Designing a minibinder for an Erysipelotrichaceae protein

An arginine stands out at this site, offering its backbone to a binder strand and its long, charged side chain to the residues nearby. It belongs to the target, a carboxypeptidase regulatory-like domain-containing protein from Erysipelotrichaceae. Every structure and binding outcome here comes from computation rather than experiment.

The target: MVDIATGYLRIEAYNTDQQPVNDAQVNIYHTDMKAENMIYQTTTGADGRTEDIALDAPDISLSMMQSNERPYEQYHVEVIKETFDIEETRNVQVFPENGSTLHVELQPSMQDYQRRNIRILEDHKMWLAQVNFNA

The starting binder, 89 residues long: SLYKRKSIPVKEFKKYMKEVLKENEKGLVSGEEVAKYAKEVGIKPEKDPKKMTKKEKAKYLKKIIKILEDIEEEAEEKGYPDVSIKIQN

Folding the sequences together gives this model.
Amino acid sequence: MVDIATGYLRIEAYNTDQQPVNDAQVNIYHTDMKAENMIYQTTTGADGRTEDIALDAPDISLSMMQSNERPYEQYHVEVIKETFDIEETRNVQVFPENGSTLHVELQPSMQDYQRRNIRILEDHKMWLAQVNFNA
Amino acid sequence: SLYKRKSIPVKEFKKYMKEVLKENEKGLVSGEEVAKYAKEVGIKPEKDPKKMTKKEKAKYLKKIIKILEDIEEEAEEKGYPDVSIKIQN
């Protein structure tokens, strides 16, 4: 039996003046950012926020068992809005039965086209400490 | 050099990593440098940077280059070939 749990992710988009960005397109990918790997698509509301997005995560019972497996799943998020560069965040971590917020600051485009700005997140430090302790 | 900037085009970072790979063949690259570069692309080093061999450093540098090549390929497929990566350190 393959045990899959659920974690929740919310995207909050704002501009360089800390104002919420309405109607920004939010695409979420698993594995890589090719079109066939997009698993969720939504937009931000007037408060700059998406709904809480349910995403697959490793079952919590697996993280309670002694295991070398990663206790979270990774996703990739891009936020797209006209007149702003595209902000891409890779390795967004989703833990089972937990909610998290990804804050995305959109930069006004300085060219007559949108650049793509990539932020790659590091592995979660708590899981790294747990693995090292059990080794 | 690299760490005096907030962001770098992926093509430029890739070129720099290829130069670092050549310097590593001459024994001129520390494990600490390699570990810092790896973290910028989300790689966790497996061991103490001070204990990396030249061969292990080359392995990490090649992995970094591959990740940057994959990012370029994905961005090009999406029609956005002007891609930069944020430097965190």

That arginine is target R116. The binder's second strand pairs with target R116 and I118, while its third helix lies against target M33 and R90. Each round mutates the template, meaning the best design so far. Residues belong to the binder unless marked as the target's.

1. Is the G42->Y/K78->Y/V83->D/Q88->V variant predicted to bind less well than the template? Yes, far less well, and it is dropped. In the template, helix residue K78 hydrogen-bonds to target Y29 and forms a salt bridge with target E78, while strand residue V83 rests against target R116 and I118. Losing the lysine's charge or placing an acid beside isoleucine could hurt, but the variant cannot be placed reliably, so the cause stays open.

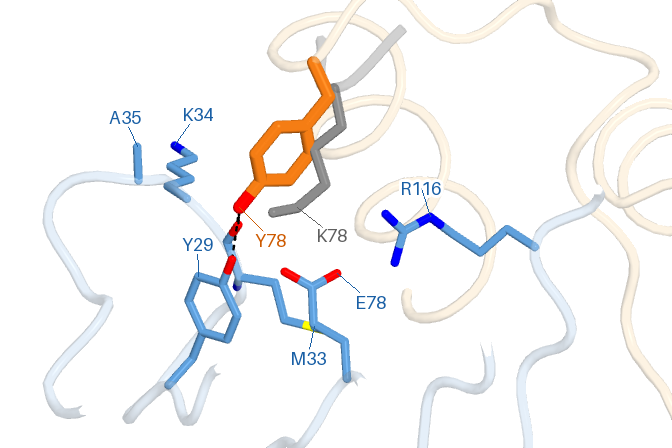
K78->Y near target Y29, M33, E78 and R116, with the old side chain gray, the new one orange and target residues blue. The close-ups each come from a single predicted structure, whose polar contacts are dashed; the text counts only contacts that most of the models share.

2. Will K39->R/K44->R let the binder engage the target more strongly? No, predicted binding is about the same, and the template stays. Both arginines form salt bridges with target E122, but loop residue R44 also approaches the positive target K125, which may offset the gain.

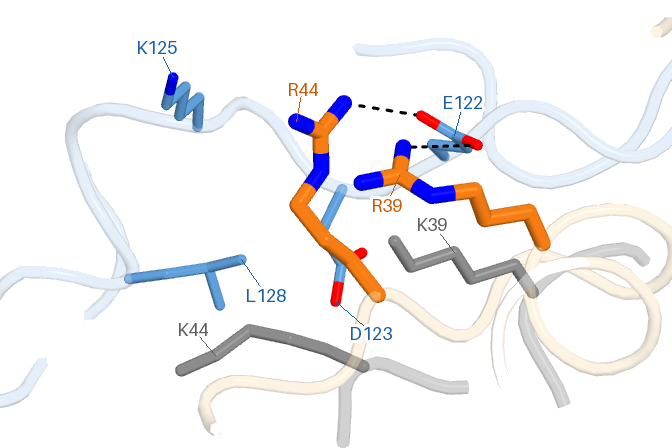
K39->R/K44->R with target E122, D123, K125 and L128.

3. Does E74->Y/E77->D raise predicted binding? It doesn't; it lowers it. On the third helix, Y74 trades a salt bridge with target R90 for contact with target M33 and a hydrogen bond to target E88. Nearby K78 loses its salt bridge with target E78, while position 77 has little contact to lose. The broken charge pairs probably outweigh the additions.

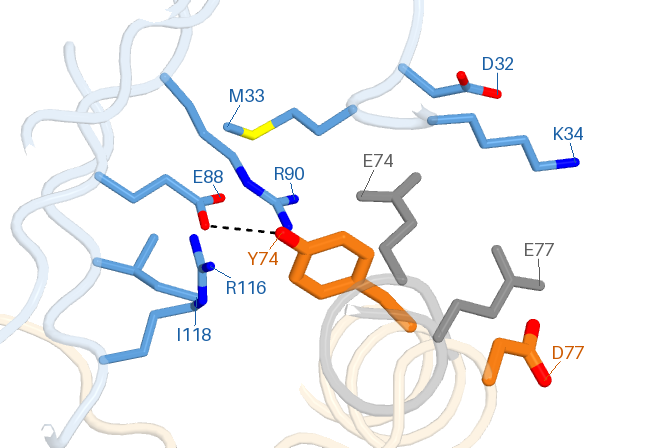
E74->Y/E77->D with target M33, K34, E88 and R90.

4. Would the V41->I/I71->S variant bind less well than the template? Yes, far less well in the prediction, with no dependable placement on the target. Template residue I71, on the third helix, leans against target R90, whereas V41 only grazes target I120. Serine may remove useful nonpolar surface, though the mutations are not tested separately.

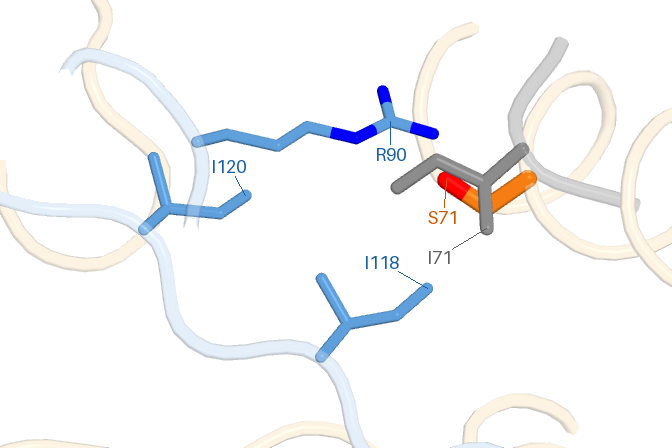
I71->S with target R90, I118 and I120.

5. Will E40->R/I71->R give a stronger hold on the target? No, the computed hold is far weaker, and again the binder's position is uncertain. E40 makes only glancing contact in the template. An arginine at 71 would put positive charge beside target R90, making repulsion a plausible contributor.

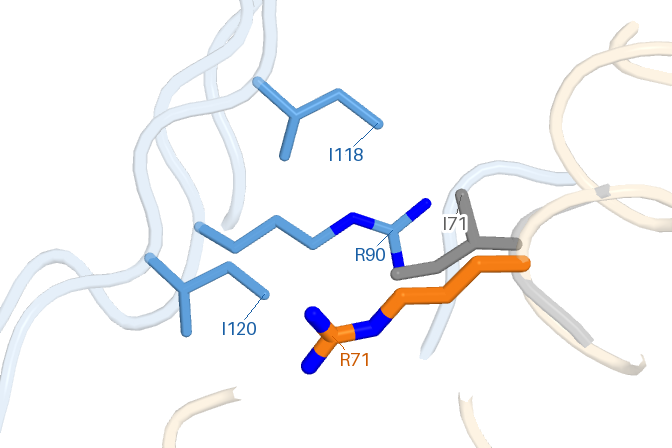
I71->R, laid onto the template's pose, with target R90, I118 and I120.

6. Does Y80->H/S84->Q raise predicted binding? It does, and the variant becomes the template. Q84 keeps serine's backbone hydrogen bonds to target R116 and I118, and its longer side chain reaches target R115. Loop residue H80 stays against target I86 but gives up tyrosine's packing with target R116. The added reach may help, although V83 and Q88 also lose contacts and neither mutation can take sole credit.

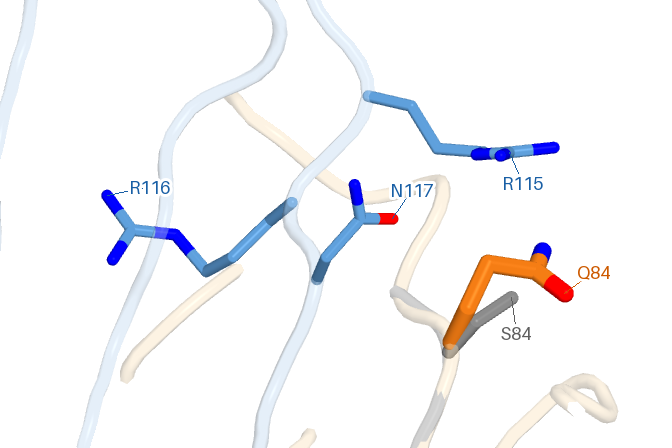
S84->Q with target R115, R116 and N117.

7. Is the E40->V/V41->A variant expected to bind less well than the template? No, it is expected to bind better, and both mutations carry forward. On the second helix, position 40 still only brushes target I120, and A41 touches it less than valine does. Elsewhere, H80 settles against target R116. These small shifts do not clearly explain the gain.

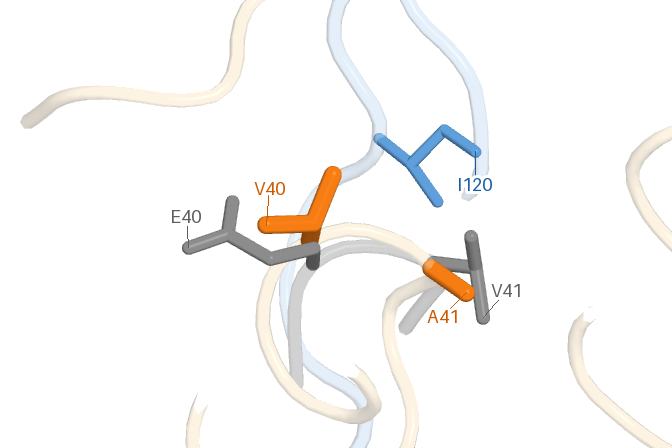
E40->V/V41->A with target I120.

8. Will L28->K/K57->R/P81->E/Q88->N let the binder engage more strongly? Yes, more strongly in the prediction, and this becomes the template. None of these positions holds a steady contact with the target before or after. The effect may be indirect, since E73 gains a salt bridge with target K34, V83 meets target R116, and K86 packs against target I118.

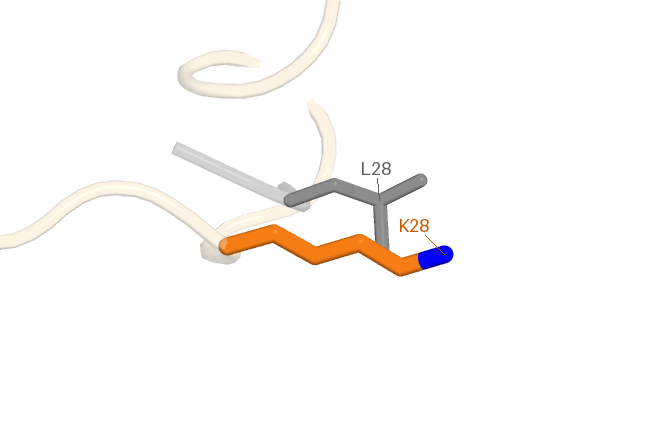
L28->K, with no target residue close enough to draw.

9. Does K44->N/I71->D raise modelled binding? It doesn't; it lowers it sharply. N44 loses lysine's contact with target E122, and the salt bridge from E73 to target K34 disappears. D71 pairs with target R90 but also sits against the nonpolar target I118, where shielding an acid from water may cost more than the salt bridge returns.

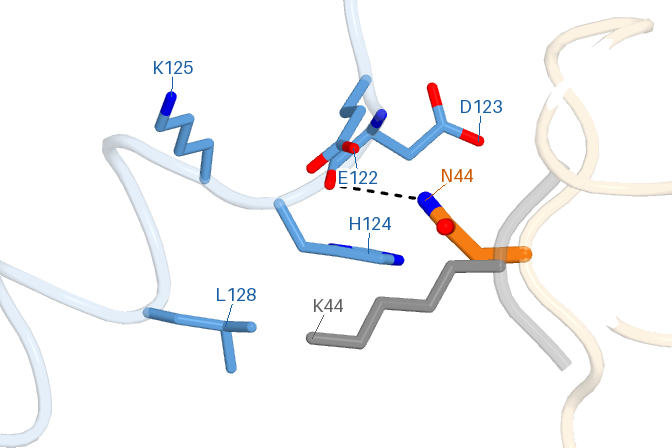
K44->N with target E122, D123, K125 and L128.

10. Would the G42->S/K44->R/E73->V/E74->S variant bind less well than the template? Yes, it is predicted to bind far less well. The third helix loses its salt bridges to target K34 and R90, along with E74's hydrogen bond to the target M33 backbone. Position 44 leaves target E122. A new hydrogen bond from S42 to the target L121 backbone apparently cannot compensate.

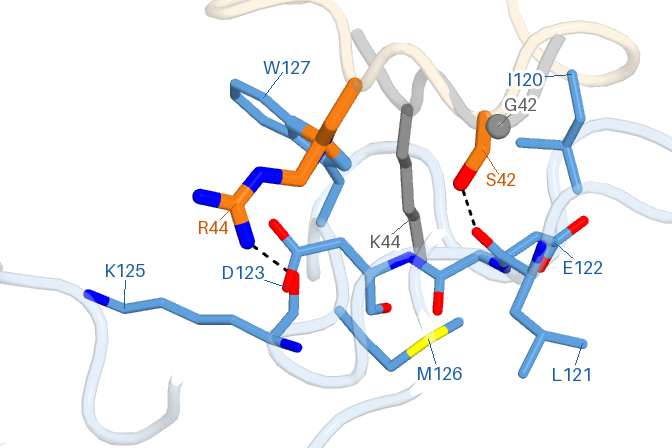
G42->S/K44->R with target I120, L121, E122 and M126.

11. Will K39->R/E74->L/K78->S/K86->D strengthen engagement? No, computed binding is far weaker. R39 gains a salt bridge with target E122, but positions 74, 78 and 86 lose theirs with target R90, E78 and E87, respectively. D86 keeps its backbone hydrogen bond to target I118, suggesting that strand pairing needs support from matching side-chain charges.

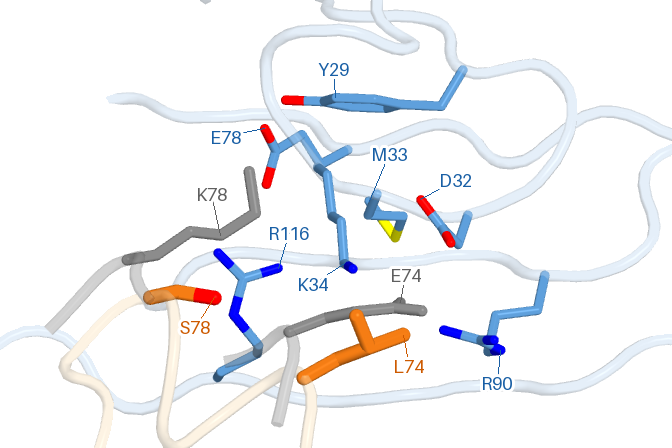
E74->L/K78->S with target Y29, M33, K34, E78 and R90.

12. Does A41->S/K78->A raise predicted binding? It doesn't; it lowers it greatly. Position 41 hardly meets target I120 either way. Alanine at 78, short and uncharged, forfeits lysine's hydrogen bonds to target Y29 and the target M33 backbone, plus the salt bridge with target E78. That loss is the likelier cause.

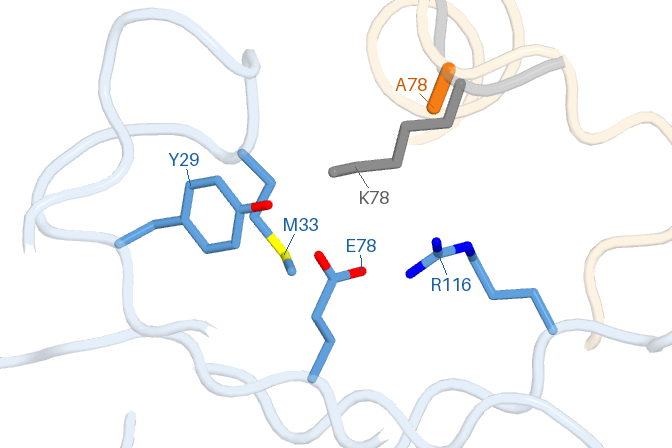
K78->A with target Y29, M33, E78 and R116.

13. Is the I67->V/E74->L/K78->P/V83->T variant predicted to bind less well than the template? Yes, less well. V67 and T83 make much the same contacts as before, but the polar network of E74 and K78 is gone, and proline may distort the helix. D82 also loses its backbone bond to target R116, though a new salt bridge from E77 to that arginine may soften the damage.

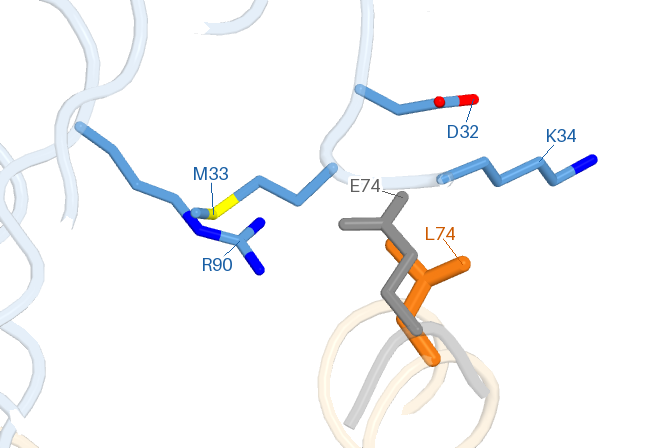
E74->L with target D32, M33, K34 and R90.

14. Will G42->I/I85->L let the binder engage more strongly? No, far less strongly in the model. I42 presses against target I120, which glycine only skims, and L85 keeps its predecessor's contact with the same residue. K86 loses its packing with target R119. The contacts explain little of so large a drop; the loop may need glycine's small size or backbone freedom.

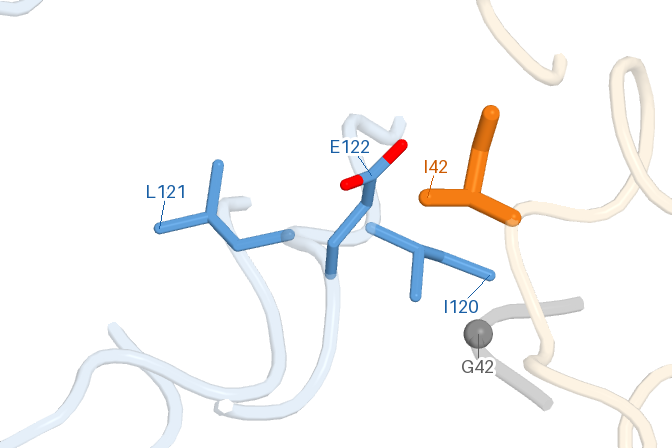
G42->I with target I120, L121 and E122.

15. Does H80->D/D82->V raise predicted binding? It doesn't; binding is flat, and the template is kept. D80 replaces a hydrogen bond to target R116 with a salt bridge. V82 retains its packing and backbone pairing but loses a hydrogen bond to target Y113 and a salt bridge with target R115. Gain and loss may roughly cancel.

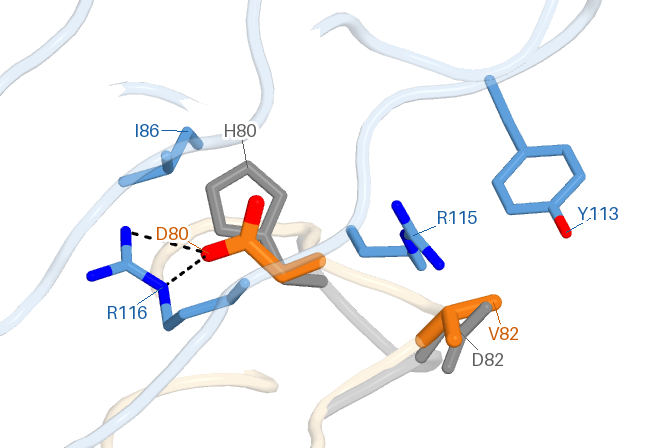
H80->D/D82->V with target I86, Y113, R115 and R116.

16. Would the I71->V/E73->L variant bind less well than the template? No, about as well in the prediction, and it is not adopted. V71 stays against target R90 and also meets target I118, so a smaller nonpolar residue seems acceptable. L73 drops the salt bridge with target K34, suggesting that this pair is dispensable.

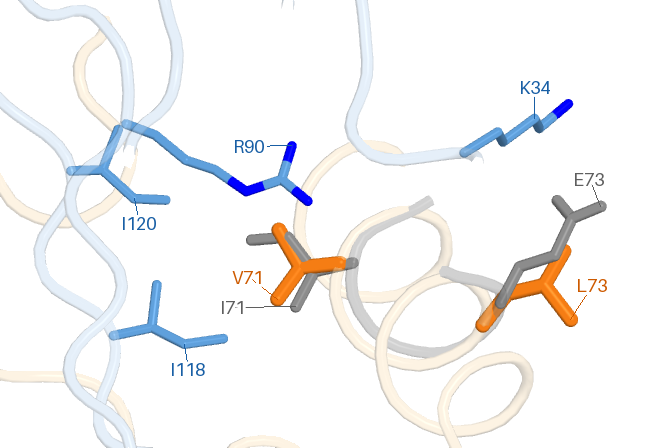
I71->V/E73->L with target K34, R90, I118 and I120.

The best design is the template from round 8, carrying L28->K/E40->V/V41->A/K57->R/Y80->H/P81->E/S84->Q/Q88->N. It is predicted to bind far better than the start, and its interface is modelled with confidence.

Its sequence: SLYKRKSIPVKEFKKYMKEVLKENEKGKVSGEEVAKYAKVAGIKPEKDPKKMTKKERAKYLKKIIKILEDIEEEAEEKGHEDVQIKINN

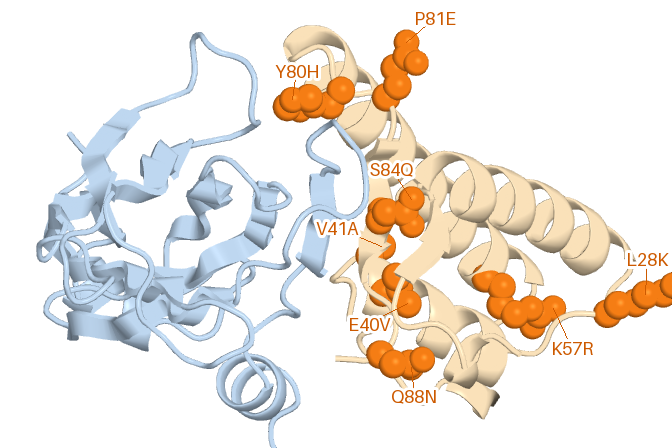
The final complex, with the target pale blue, the binder pale orange and side chains that differ from the start as orange spheres.

What does this target want from a binder? The predictions favor a strand at positions 82 to 86 whose backbone pairs with target R116 and I118. Nonpolar V83 and I85 cover target I118 and I120, Q84 reaches target R115, and K86 meets target E87. An acid at 82, or perhaps at 80 instead, complements the target's arginines.

On the third helix, they favor lysine at 78 for target Y29, M33 and E78, glutamate at 74 for target R90, and isoleucine or valine at 71. Position 73 appears more forgiving.

They disfavor replacing E74 or K78, putting a polar or charged residue at 71, and enlarging G42, although each lesson comes from mutations made in combination. Extra salt bridges to target E122 bring no predicted gain, so preserving the helix's polar network and the paired strand appears to matter more than adding charges at the edge.